Minibinder variants against bacterial Immunity protein 10

The target was the bacterial Immunity protein 10: MEIISINTYYKIEDDILTIAFADSDKPNPDNYLILQREVDDLEYYYYEINSQQYSGIGGFKRVEIYSNKLVIYFQEKQKIYQNSIENLIITYKPDKRLNEFIEYIFGESDCEVVVY

The starting binder was: QPKPSLEEFIDMYKEASANGMSVYEFVKIYFETYVVPDVMNDGDLDDDQKKAKLKFIFRVQIVKIEERILN

Modelled complex:
């Protein structure tokens, strides 16, 4: 599954970091990913893909972080993996603050993190 | 029982806002109707995970409104 993010959003509000990627700037993008983590919480990140069809607390096996893309590999127990979507590739415009926040989402998490 | 799509969610908010409802008030009603029952009935989550998920989803609903209404 691929998302070319035309509309990238990130903000910290109420001690929650939110990162959102969407393939359009319309109210109803075809594909989106939302990632969240509490700023002071070292245990949990949250993901949501496309109208909550696929969501969870944790559940990634591995993430590969590039300056211009994020590659997510799902754990086999996740509904998205069981629906034959084993990975997600999000492409976005390079942004240093964004990349710092992406690394923060997965810092000391239950998944393997590789930075390129 | 089915949760509204993102488009339906935004349309629901626009209708509620036209009738004077604040973002917070709308999100609270939506959250209590569509989110709390599903999270509390999830047998795969312990109590701490349920609390975390509820907090995240509440924030997500606000983000959906802010990003879609302000764009």

All structures and binding changes described here were predicted by computation, not observed in experiments.

Trial 1. Phe56Gln replaced a ring on the binder's third helix that lay against target Ile16, Gln36, Arg37, Glu38, Tyr46 and Ile57. Predicted affinity decreased sharply from that of the starting design, which remained the current lead. The variant could not be placed reliably, but a flexible, polar glutamine probably could not cover that broad patch as the ring had.

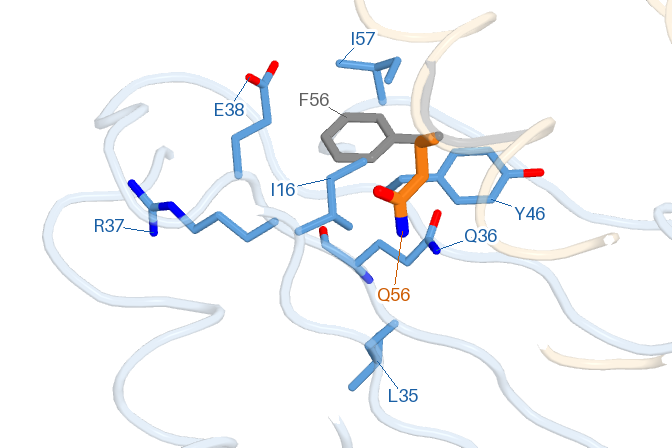
Phe56Gln laid onto the earlier pose, with the old side chain in gray, the new one in orange and target residues including Ile16, Gln36 and Tyr46 in blue. Here and below, any dashes link polar atoms that lie close in one sampled model; the text goes by what most predictions agree on, which may be fewer bonds.

Trial 2. Gln49Trp + Val60His changed a glutamine resting on target Tyr44 and a valine touching target Ile34, Gln36 and Tyr46. A large decrease in predicted affinity followed. No dependable pose emerged. Histidine may have been too bulky or polar for the valine's place, though the tryptophan could also have been responsible.

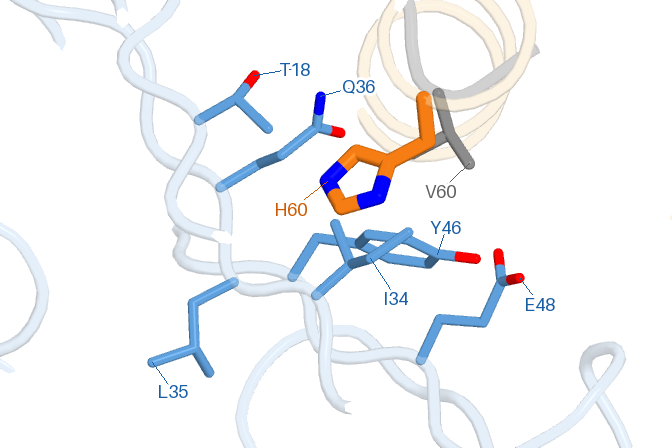
Val60His laid onto the earlier pose, near target Ile34, Gln36 and Tyr46.

Trial 3. Arg59Asn removed an arginine that formed salt bridges with target Glu13 and Asp14 and leaned on Ile16. Predicted affinity was essentially unchanged, and the mutation was not kept. Asparagine still touched Ile16 and hydrogen-bonded to target Gln36, while binder Lys53 gained a bond to target Ser55. These may have offset the lost salt bridges.

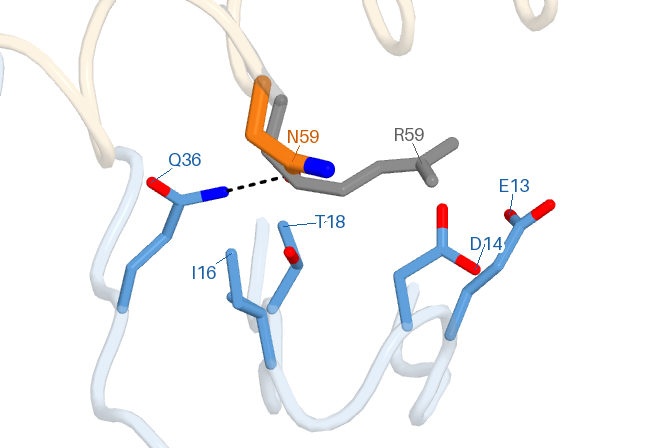
Arg59Asn beside target Glu13, Asp14, Ile16 and Gln36.

Trial 4. Lys55Ala cut back a lysine that lay along target Ile16 and formed a salt bridge with Glu38. Predicted affinity decreased. The pose was uncertain, but alanine presumably lacked both the reach and the charge to engage those residues.

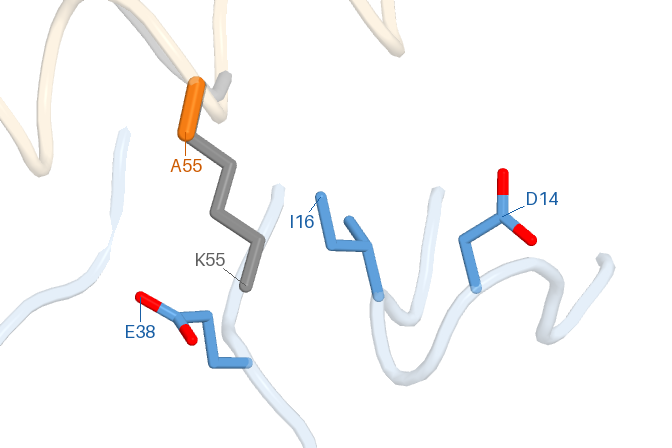
Lys55Ala laid onto the earlier pose, near target Asp14, Ile16 and Glu38.

Trial 5. Gln49Leu + Phe56Ile altered the contact with target Tyr44 and the ring seated between target Ile16 and Tyr46. The pair greatly decreased predicted affinity and gave no trustworthy pose. Together with trial 1, this suggested that position 56 needed a flat ring as well as hydrophobicity, although the leucine's share was unknown.

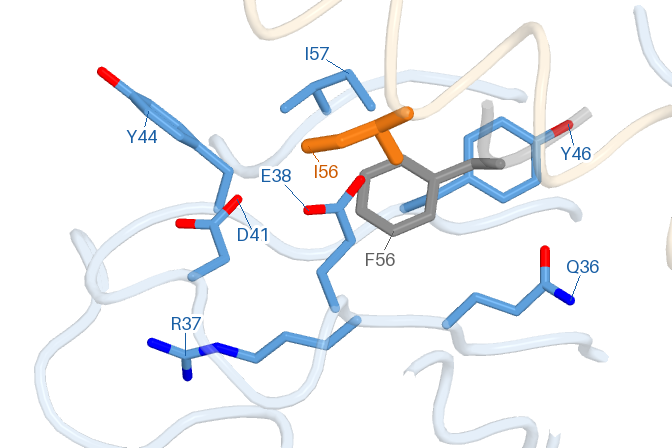
Phe56Ile with target Gln36, Glu38, Tyr44 and Tyr46.

Trial 6. Arg68Phe + Ile69Val came near the end of the third helix. The arginine had touched target Pro27 and Pro29 and hydrogen-bonded to the Pro27 backbone, while the isoleucine had no steady partner. Predicted affinity increased, and this became the current lead. Phe68 settled against target Ala22, Pro29 and Tyr32, Val69 grazed Pro27, and binder Glu7 lost its hydrogen bond to target Asn28. That largely nonpolar patch probably suited a ring better than a charge, but neither mutation was tested alone.

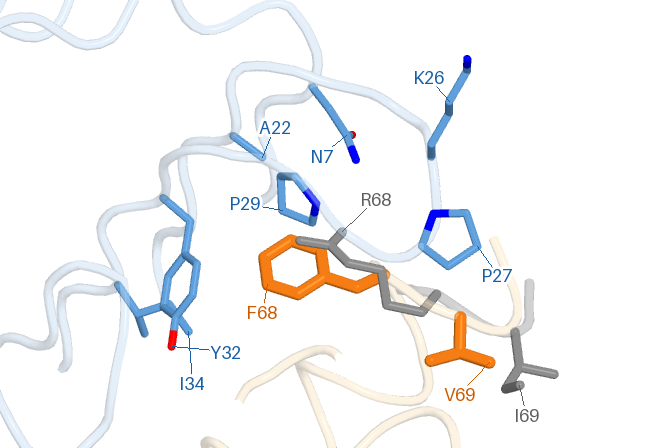
Arg68Phe + Ile69Val near target Ala22, Pro27, Pro29 and Tyr32.

Trial 7. Leu6Asn, on the binder's first helix, replaced a leucine lying against target Pro29 and Tyr32. Predicted affinity increased markedly, and the mutation was carried forward. Asparagine hydrogen-bonded to target Tyr32 and the Asn50 backbone. Binder Lys64 also gained a bond to Tyr32, and Phe68 reached target Ala20. The small amide likely satisfied polar groups that leucine could only cover.

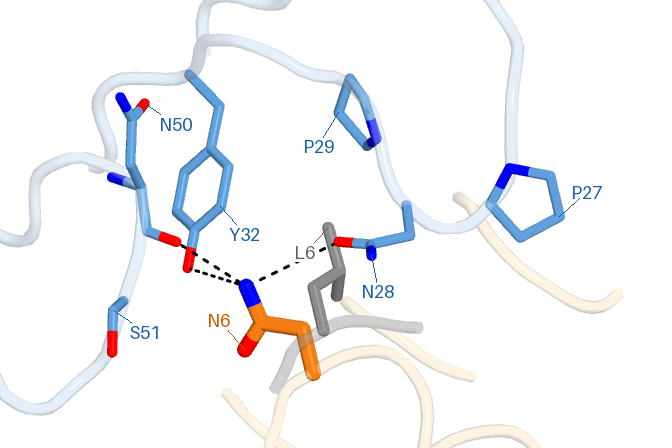
Leu6Asn among target Pro29, Tyr32 and Asn50.

Trial 8. Gln49Ile put a branched hydrophobic side chain where glutamine had rested on target Tyr44. The result was a decrease in predicted affinity. Isoleucine kept that contact and added target Ile57, while binder Phe68 traded target Ala20 for Tyr32. The contacts offered no clear explanation.

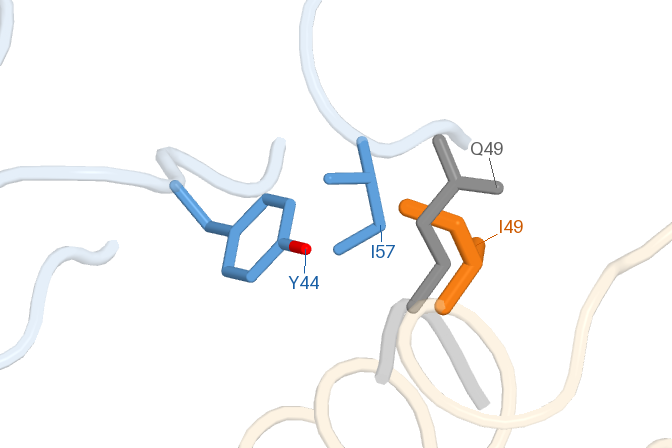
Gln49Ile beside target Tyr44 and Ile57.

Trial 9. Phe56Trp + Ile57Tyr enlarged the binder's central ring and its neighbor, which touched target Tyr46 and Gln52. Predicted affinity decreased steeply. Tryptophan covered much the same patch as phenylalanine, and tyrosine hydrogen-bonded to target Ser55. However, binder Gln49 and Ala52 came away from target Tyr44, and binder Lys53 from Tyr46. The combined bulk may have kept this stretch of helix from seating closely.

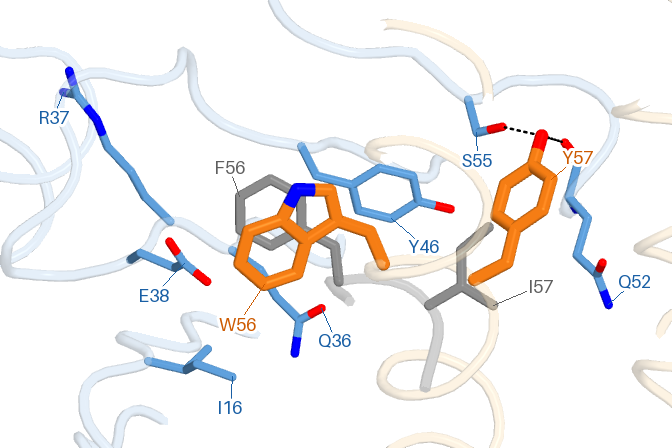
Phe56Trp + Ile57Tyr with target Ile16, Tyr46, Gln52 and Ser55.

Trial 10. Asp46Glu + Lys64Leu changed a loop residue that brushed target Tyr44 and a lysine that hydrogen-bonded to target Tyr32 and paired with Glu48. There was a large decrease in predicted affinity. Glu46 found no stable partner, and Leu64 only skimmed target Tyr32 and Ile34. Losing the lysine's salt bridge and hydrogen bond seemed the likeliest cause, though binder Asp48 also came close to the like-charged target Glu43.

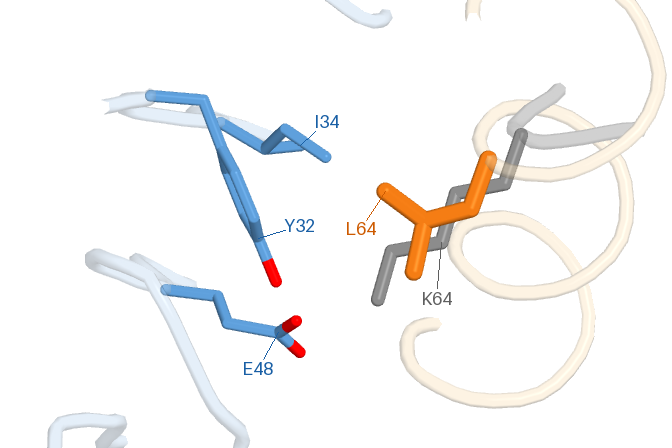
Lys64Leu near target Tyr32, Ile34 and Glu48.

Trial 11. Glu7His + Lys55Thr replaced a glutamate in marginal contact with target Asn28 and the lysine spanning target Ile16 and Glu38. Predicted affinity decreased substantially. Histidine hydrogen-bonded to Asn28, but threonine hardly reached the lysine's partners, and binder Asn6 lost its bond to the target Asn50 backbone. The missing Glu38 salt bridge echoed trial 4, although either mutation may have contributed.

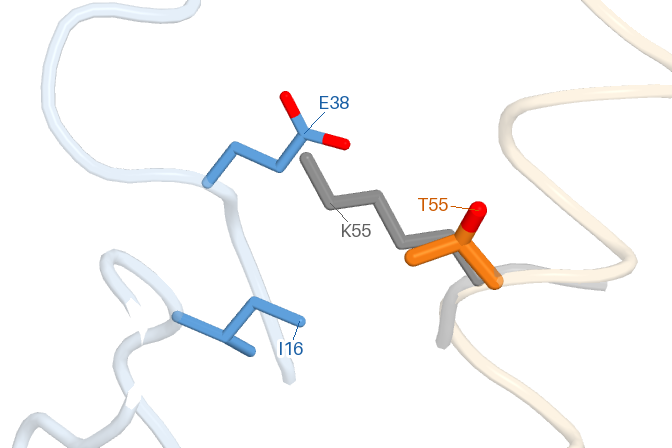
Lys55Thr beside target Ile16 and Glu38.

Trial 12. Val60Ala trimmed the valine facing target Ile34, Gln36 and Tyr46. This increased predicted affinity, and the variant became the current lead. Alanine touched only Ile34, but the backbone of binder Phe56 gained a hydrogen bond to Gln36, and binder Arg59 and Lys64 added packing against target Glu13 and Ile34, respectively. A smaller residue probably let the helix sit closer, which would also fit the histidine result in trial 2.

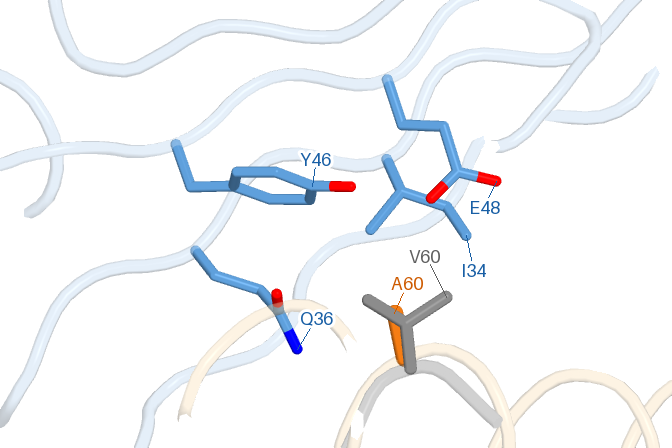
Val60Ala facing target Ile34, Gln36 and Tyr46.

Trial 13. Asn6Lys + Ile10Gln changed the asparagine bonded to the target Asn50 backbone and an isoleucine lying on target Pro27 and Asn28. Predicted affinity decreased. Glutamine hydrogen-bonded to Asn28, while lysine made only glancing contacts. Like the original leucine, it lacked the bond to Asn50, which may explain part of the loss.

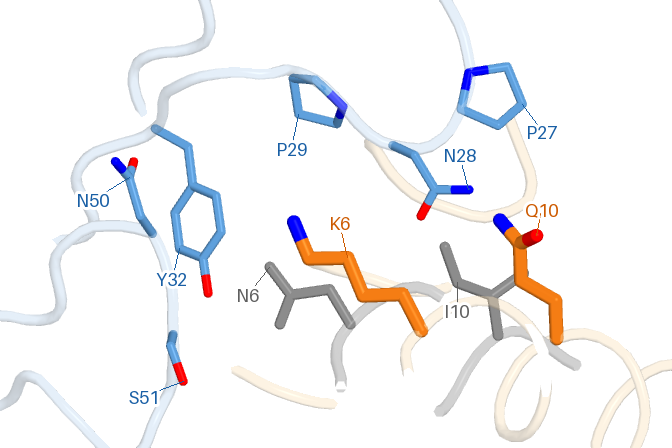
Asn6Lys + Ile10Gln near target Pro27, Asn28, Pro29 and Asn50.

Trial 14. Lys14Arg + Tyr24Arg changed residues on the first and second helices, neither in steady contact with the target. Predicted affinity increased, and both mutations joined the current lead. Arg24 formed a salt bridge with target Asp14, while Arg14 just reached target Pro27. Binder Leu45 and Gln49 also gained contact with target Ile57. The new charge pair was a plausible reason, though it was not isolated.

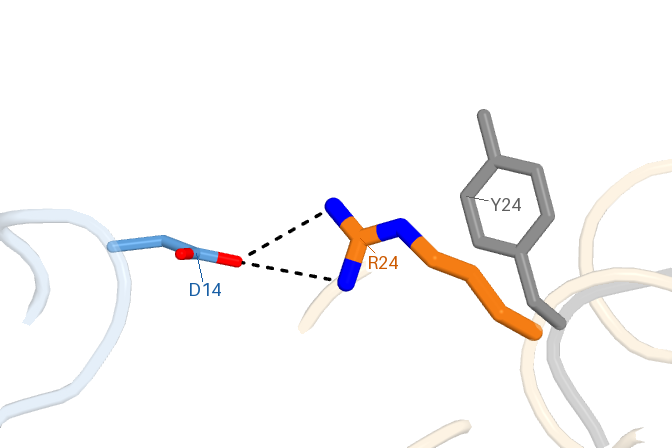
Tyr24Arg with target Asp14.

Trial 15. Phe68His exchanged the ring nestled among target Ala20, Ala22, Pro27, Pro29 and Tyr32 for a smaller, polar one. A decrease in predicted affinity resulted. Histidine left the patch and only brushed target Asn7, while binder Val69 and Leu70 took up contacts with Tyr32 and Pro29. It was probably too polar to hold that site.

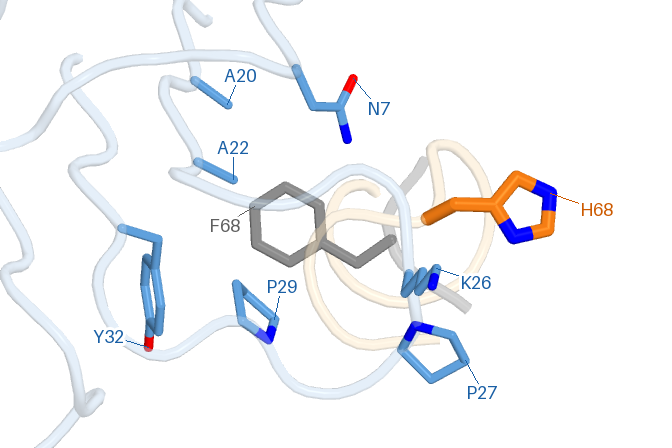
Phe68His with target Asn7, Ala22, Pro29 and Tyr32.

Trial 16. Asp46Lys + Glu67Gly removed two acidic residues, the first lightly touching target Tyr44 and the second resting on target Tyr9. Predicted affinity stayed about level, so the current lead stood. Lys46 had no lasting contact, and the Gly67 backbone hydrogen-bonded to target Asn7. Binder Arg24 gained a salt bridge to target Glu13, while binder Lys55 lost packing. Either the two acids mattered little, or gains and losses cancelled.

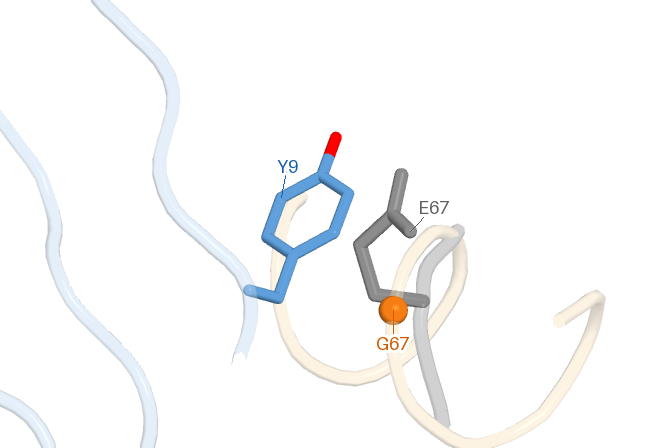
Glu67Gly beside target Tyr9.

Trial 17. Phe56Gln was applied to the current lead, where the ring touched its partners from trial 1 plus target Tyr44 and Tyr45. Predicted affinity decreased. Glutamine kept the backbone hydrogen bond to target Gln36 but lay against only Gln36 and Tyr46. The shrunken footprint supported the idea that the ring's value came from broad packing.

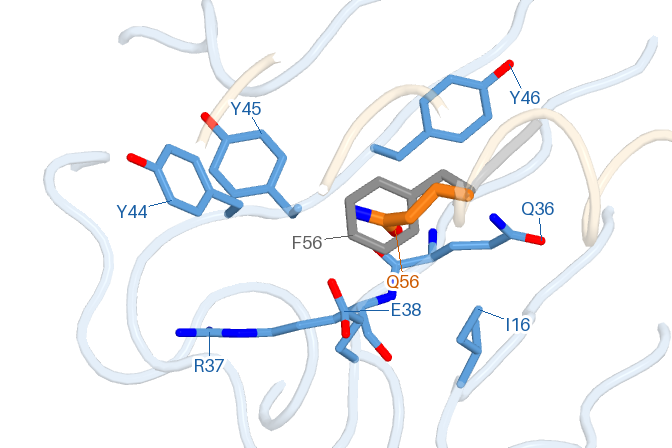
Phe56Gln among target Ile16, Gln36, Tyr44, Tyr45 and Tyr46.

Trial 18. Lys53Trp + Arg59Phe replaced a lysine lying across target Tyr46, Ser55 and Ile57 and the arginine paired with target Glu13 and Asp14. Together they decreased predicted affinity. Tryptophan added contact with target Gly56 and a hydrogen bond to Ser55, while phenylalanine sat against Asp14 and Ile16. Since losing the salt bridges was tolerated in trial 3, the cost may have come from a nonpolar ring beside the acids or from the tryptophan's bulk.

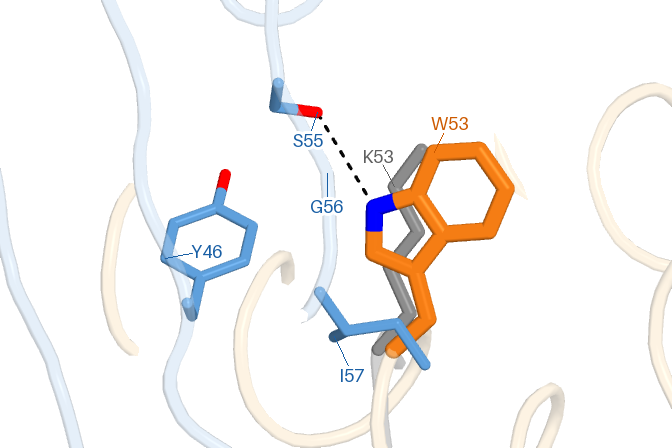
Lys53Trp near target Tyr46, Ser55, Gly56 and Ile57.

Trial 19. Phe68Met substituted a flexible hydrophobic chain for the ring covering target Ala20, Ala22, Pro27, Pro29 and Tyr32. Predicted affinity decreased. Methionine retained Pro29 and Tyr32 and reached target Ile34, but lost both alanines and Pro27. Shape apparently mattered here along with hydrophobicity.

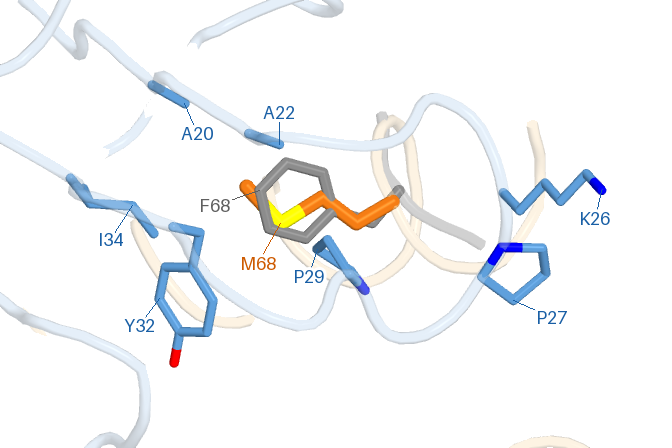
Phe68Met with target Ala20, Ala22, Pro29, Tyr32 and Ile34.

The best design overall came from trial 14 and carried Leu6Asn + Lys14Arg + Tyr24Arg + Val60Ala + Arg68Phe + Ile69Val. Its interface was modelled with confidence, and its predicted affinity was far above that of the starting design.

Its sequence was: QPKPSNEEFIDMYREASANGMSVREFVKIYFETYVVPDVMNDGDLDDDQKKAKLKFIFRAQIVKIEEFVLN

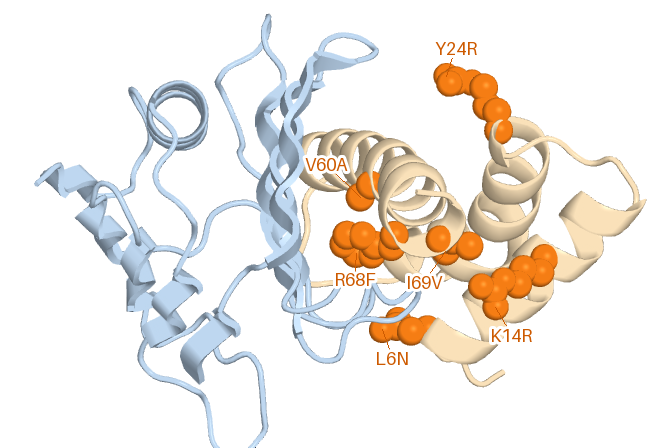
The final complex, with the target in pale blue, the binder in pale orange and side chains that differ from the start as orange spheres.

Against this target, the predictions favored a closely seated third helix anchored by two phenylalanines. Binder Phe56 covered the target strands around Ile16, Gln36 and Tyr46, and binder Phe68 filled the patch around target Ala22, Pro29 and Tyr32. Between them, position 60 did best with a small alanine. On the first helix, asparagine at position 6 gave the largest predicted gain, probably through hydrogen bonds such as the one to the target Asn50 backbone.

Around that core, the predictions favored positive side chains facing the target's acids: Lys55 for Glu38, Lys64 for Glu48 and Arg24 for Asp14, although the evidence for the last two came from paired mutations. Binder position 59 accepted either arginine or asparagine, and positions 46 and 67 tolerated a joint change.

The predictions argued against replacing either phenylalanine, removing Lys55 or Lys64, or putting isoleucine at position 49. Less certainly, they also disfavored large rings at binder positions 53, 57, 59 and 60. Several variants added contacts yet lost predicted affinity, so a close fit and well-matched polar partners appeared to matter more than extra bulk.